Researcher: The target is a bacterial DUF4248 domain-containing protein: MEDEPVFRIRTYRKKELAHLYCPDITERCAIRTLTHWIKLNKELYAALLHTGYTPRARTFVPKQVSIIVRYLDEP

The starting nanobody, numbered sequentially along its chain, is: QLQLVESGGGLVQAGGSLRLSCTASGSTYSMGWFRQGPGKEREFVAYIGYYTGRTYYADSVKGRFTISRDNAKNTLYLQMNSLKSEDTAVYYCAASTTGRARDFDVWGKGTRVTVSS

Modeller: Every structure and outcome here is a computed prediction, not a laboratory measurement.

Researcher: If a binder with Y51F and G99R were built, would it beat the starting design?

Modeller: Most likely, yes, so it becomes the current lead. Binder Y51 touches target W37 and L72 and hydrogen-bonds to N41, whereas F51 rests against L40 and N41. Binder R99 keeps glycine's backbone hydrogen bond to target N41 and adds a salt bridge to E43, though it sits near the like-charged K42. This round alone cannot divide the credit.

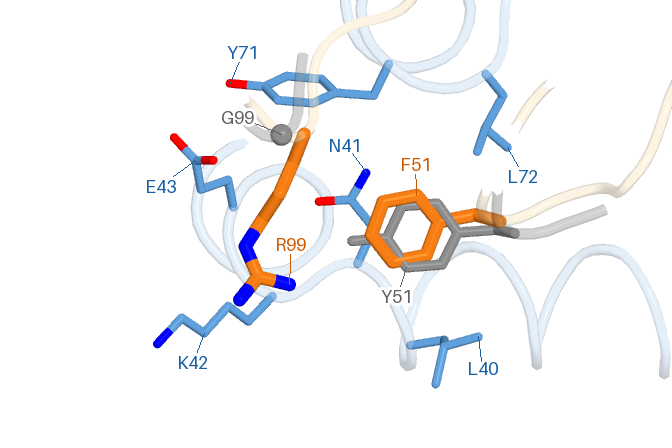
Y51F and G99R near target L40, N41 and E43, with the old binder overlaid on the new pose, old side chains gray, new ones orange and target residues blue. In every panel, a dashed line is a polar contact in that particular model; the text follows the consensus of the predictions, so the two can differ.

Researcher: In the model, does F51L tighten or loosen the complex?

Modeller: It loosens the modelled complex greatly. Leucine still meets target L40 and N41 and adds W37, so lost contacts don't explain it. Perhaps a flat ring fits this surface better.

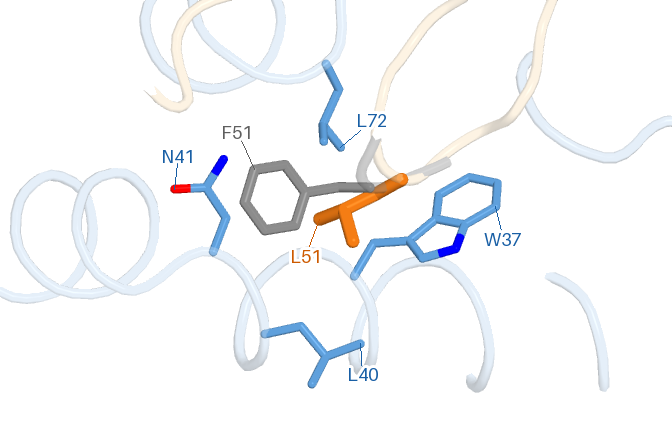
F51L beside target W37, L40, N41 and L72.

Researcher: True or false: with Y29F and F51Y, predicted binding falls below the current lead's.

Modeller: True, it is expected to bind less well. Binder position 29 makes no consistent contact either way. Y51 keeps target L40 and N41, adding L72 and a backbone hydrogen bond to W37, so the contacts offer no clear cause.

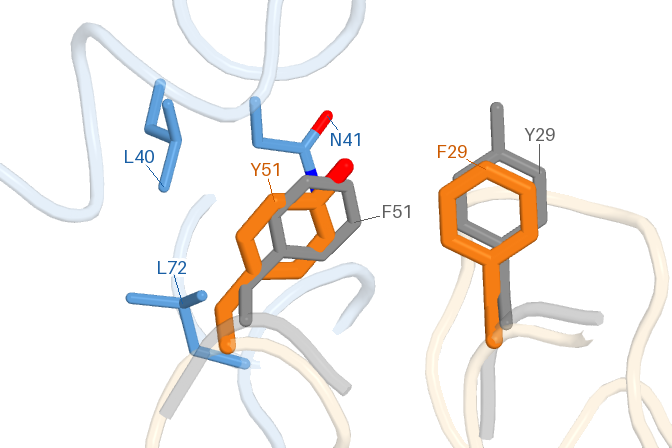
Y29F and F51Y, with target L40, N41 and L72.

Researcher: Is F51M predicted to make a stronger or weaker binder?

Modeller: Much weaker, by the prediction. Flexible methionine replaces the rigid ring lying against target L40 and N41, and the model cannot place the binder reliably.

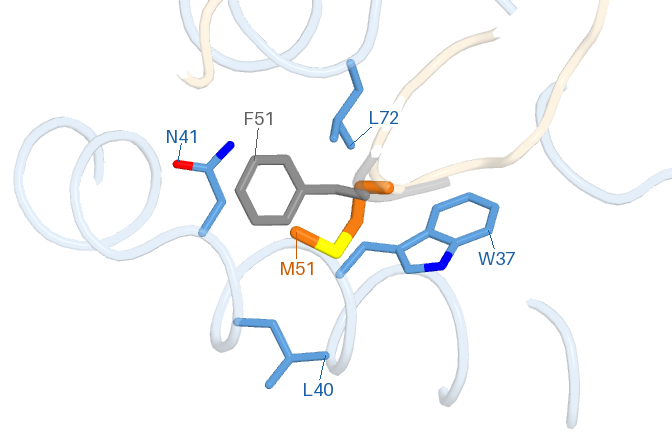
F51M with target W37, L40, N41 and L72.

Researcher: How does R54N come out: better, worse or equivalent?

Modeller: Far worse in predicted binding. Binder R54 lies against target Y21 and P75 and hydrogen-bonds to the Y21 backbone. Asparagine only grazes Y21, and probably supplies too little packing in return.

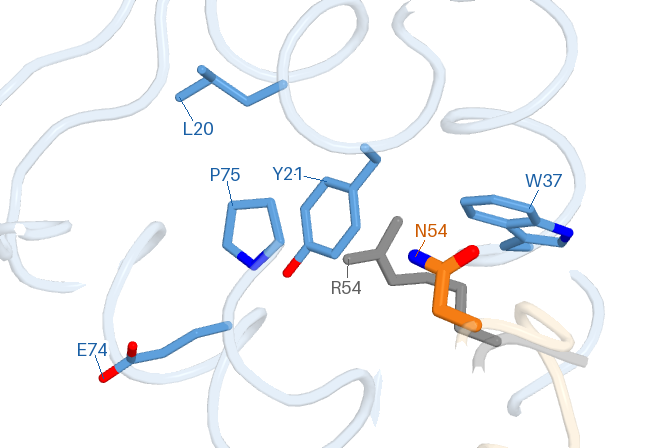
R54N near target Y21, W37 and P75.

Researcher: Would an R102Y variant outdo the current lead?

Modeller: Probably not; it is predicted to fall far short. Binder R102 forms a salt bridge with target D73, which uncharged tyrosine cannot do. No dependable pose emerges, suggesting that the charge pair helps anchor the binder.

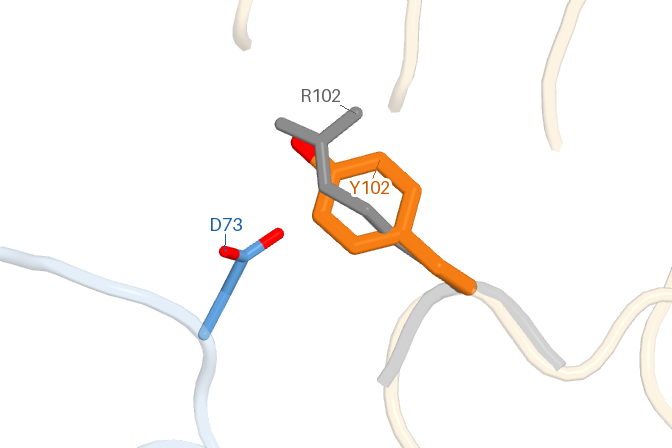
R102Y overlaid on the earlier design's pose, beside target D73.

Researcher: Do Y47N and R99K together tighten or loosen the modelled complex?

Modeller: They loosen it sharply in the model, leaving its arrangement uncertain. In the lead, binder Y47 just brushes target D73, while R99 runs along target N41, K42 and E43. Lysine keeps the charge but lacks arginine's broad, flat tip, and asparagine removes a ring. Either could be responsible.

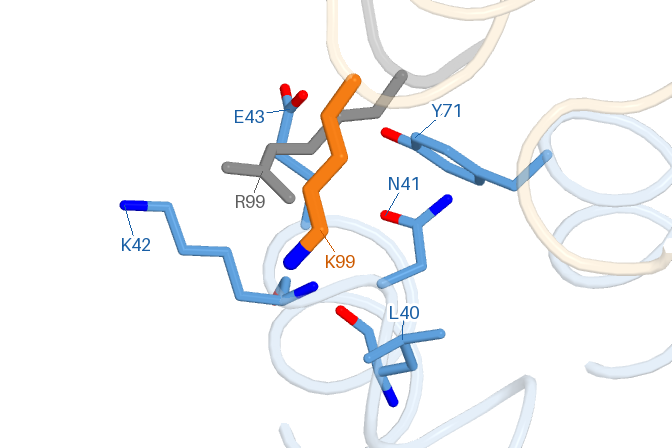
R99K overlaid on the earlier design's pose, near target N41, K42 and E43.

Researcher: Is it true that T52V with Y56R lowers predicted binding?

Modeller: True, the predicted loss is large, with no trustworthy pose. In the lead, binder T52 contacts target W37 and L72, and binder Y56 meets target D73 and hydrogen-bonds to the E74 backbone. Valine removes a hydroxyl and arginine replaces a ring, but their effects cannot be separated.

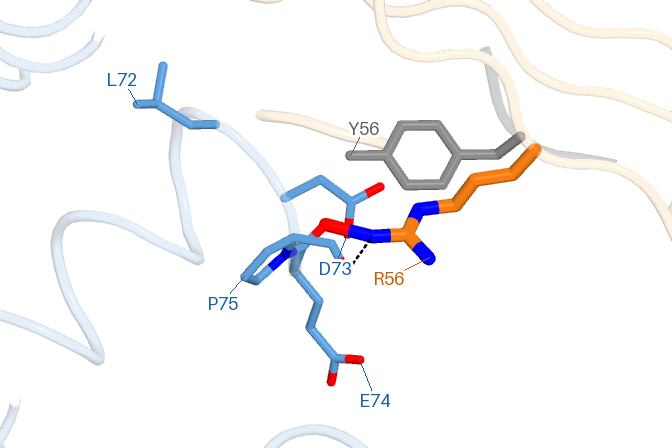
Y56R with target L72, D73, E74 and P75.

Researcher: Is F51Y alone stronger or weaker than the current lead?

Modeller: Weaker, as computed. Tyrosine again retains target L40 and N41 and adds L72 and a backbone hydrogen bond to W37. This isolates a preference for phenylalanine when the binder has R99. The hydroxyl may be costly to bury among these largely nonpolar neighbours.

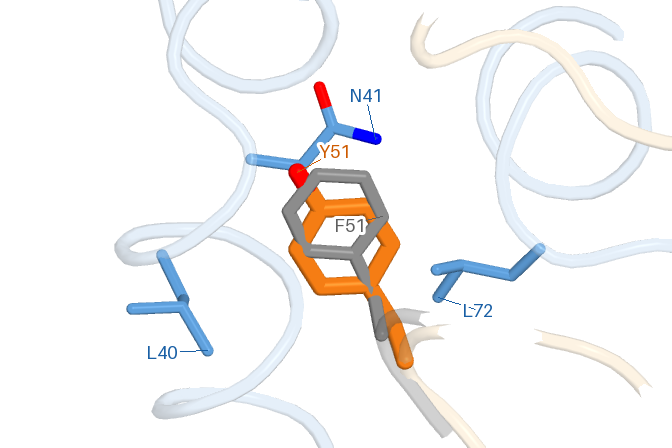
F51Y beside target L40, N41 and L72.

Researcher: How would you rate R54I with Y56K: better, worse or equivalent?

Modeller: A better predicted binder, and both changes join the lead. Binder position 54 leaves target Y21 and P75 to put isoleucine against W37. Binder K56 keeps the hydrogen bond to the target's E74 backbone and turns packing against D73 into a salt bridge. Binder R99 and A101 also pick up target Y71 and L72, respectively. The hydrophobic contact, the charge pair or both may help.

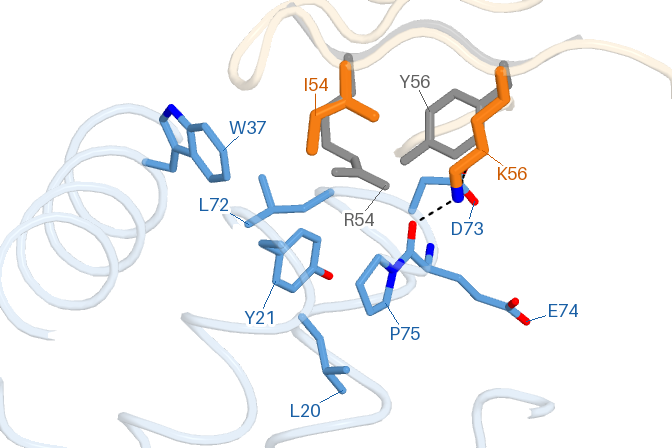
R54I and Y56K with target Y21, W37, D73, E74 and P75.

Researcher: Suppose Y50S and R99P were built in. Would that beat the current lead?

Modeller: Probably not; it is expected to fall short. Binder position 50 has no stable contact before or after. P99 retains the backbone hydrogen bond to target N41 and contact with E43, but stops packing against N41 and Y71. Binder A101 also loses target L72. That may outweigh a salt bridge gained between binder R100 and target E43, though Y50S could matter too.

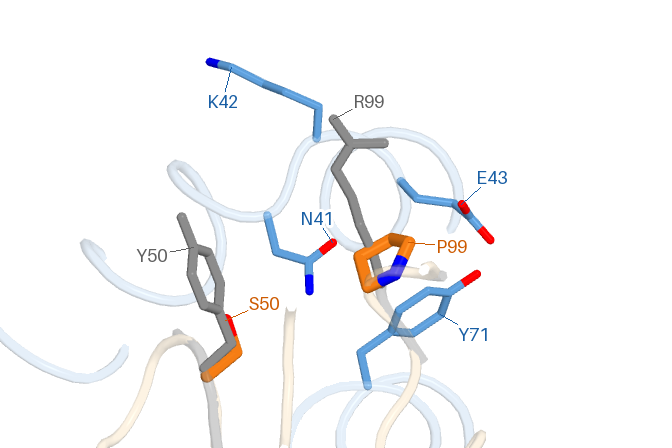
Y50S and R99P, with target N41, E43 and Y71.

Researcher: Does S30D make the computed complex tighter or looser?

Modeller: Tighter, in the model, and D30 is carried forward. Neither serine nor aspartate touches the target consistently, and binder R99 loses its contact with target Y71. The contacts leave this gain unexplained.

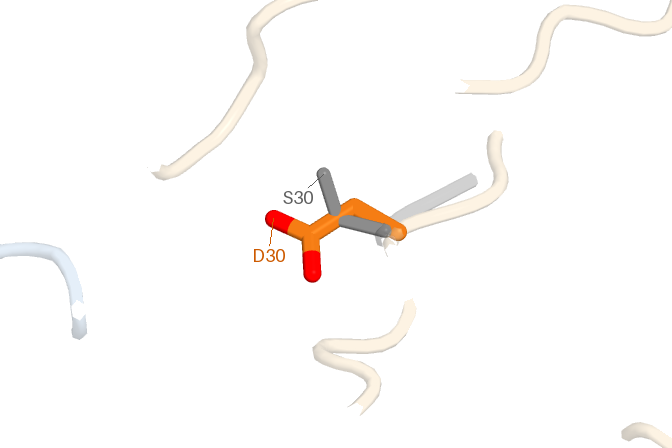
S30D, with no target residue close enough to be drawn.

Researcher: True or false: F51I is expected to bind less well than the current lead.

Modeller: True, predicted binding drops. Isoleucine touches target W37, L40, N41 and L72, but F51's backbone hydrogen bond to W37 in this lead disappears, as does binder A101's contact with target L72. Shape seems to count for more than the number of neighbours.

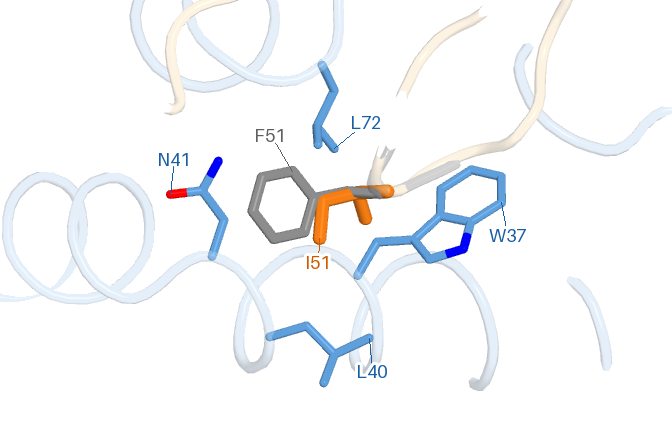
F51I among target W37, L40, N41 and L72.

Researcher: Do T52S and R99Y give a stronger or weaker binder?

Modeller: A much weaker one is predicted. Binder S52 gains a backbone hydrogen bond to target W37 but loses threonine's reach to L72. Binder Y99 adds target Y71 but gives up the E43 salt bridge. Binder Y47 also loses target D73, and binder F51 its bond to target W37. Lost bulk and lost charge are both plausible causes.

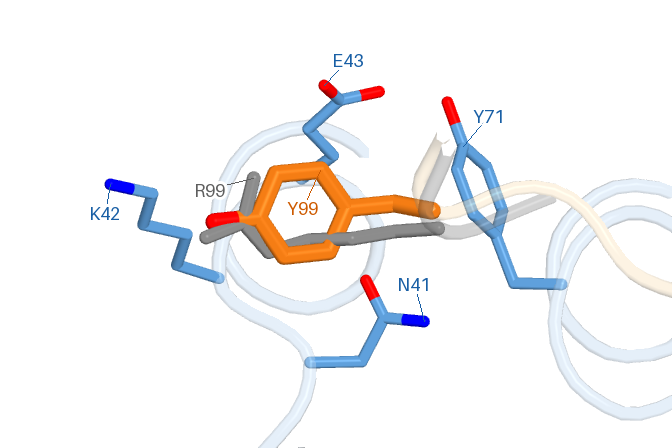
R99Y beside target N41, E43 and Y71.

Researcher: Is A101V better, worse or equivalent?

Modeller: Far worse in computed binding. Valine keeps alanine's backbone hydrogen bond with target R70 and its contacts with Y71, L72 and D73, and adds packing against R70. Packing against target D73 shifts from binder R102 to K56, and binder F51 loses its bond to target W37. The extra bulk may nudge the binder out of a close fit.

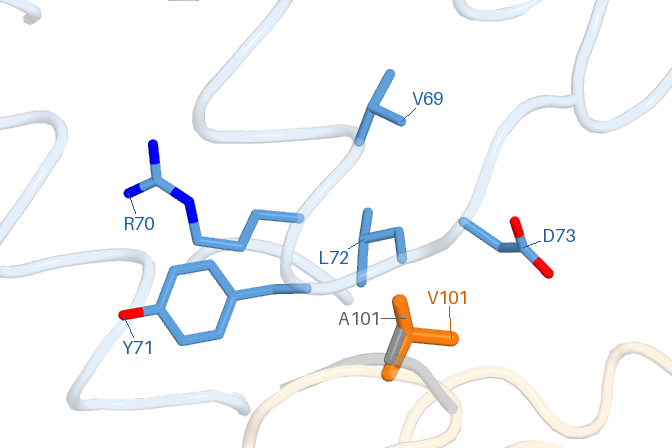
A101V against target R70, Y71, L72 and D73.

Researcher: Would a variant with T52F and A101D surpass the current lead?

Modeller: Probably not; predicted binding is far poorer, with no reliable placement. Both original binder residues are small, with T52 against target W37 and L72, and A101 against target Y71, L72 and D73. Phenylalanine might crowd its site, or aspartate might be repelled by target D73.

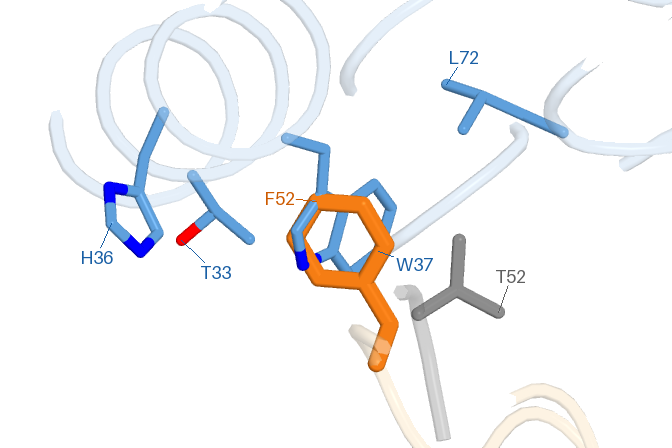
T52F overlaid on the earlier design's pose, near target H36, W37 and L72.

Researcher: Which design comes out best overall?

Modeller: The one carrying S30D, Y51F, R54I, Y56K and G99R, which has a confidently modelled interface and is predicted to bind far better than the start: QLQLVESGGGLVQAGGSLRLSCTASGSTYDMGWFRQGPGKEREFVAYIGYFTGITKYADSVKGRFTISRDNAKNTLYLQMNSLKSEDTAVYYCAASTTRRARDFDVWGKGTRVTVSS

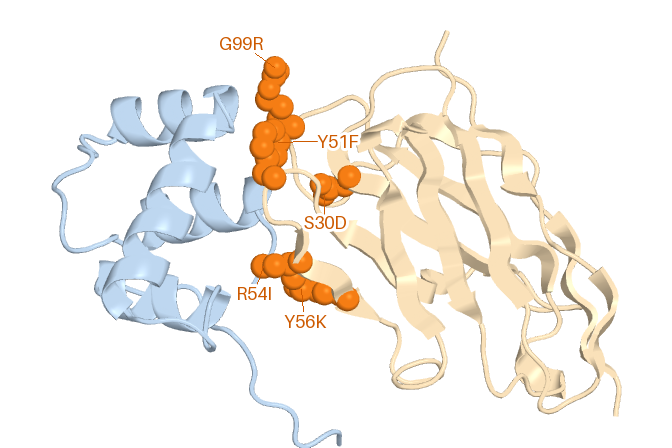
The whole final complex, with the target pale blue, the binder pale orange and side chains that differ from the start as orange spheres.

Researcher: What does this target want from a binder?

Modeller: The predictions favor closely fitted packing alongside positive charges. On the binder, that means phenylalanine at 51 against target L40 and N41, threonine at 52 and isoleucine at 54 against target W37, and a small alanine at 101, whose backbone pairs with that of target R70. Binder K56 and R102 form salt bridges with target D73, which binder Y47 also hydrogen-bonds, while binder R99 and R100 pair with target E43. Binder D30 is favored without an evident contact.

Single changes argue against leucine, methionine, isoleucine or tyrosine at binder position 51, asparagine at 54, valine at 101 and tyrosine at 102. The preferences at 47, 52, 56 and 99, and for I54, are less certain because those changes come in pairs.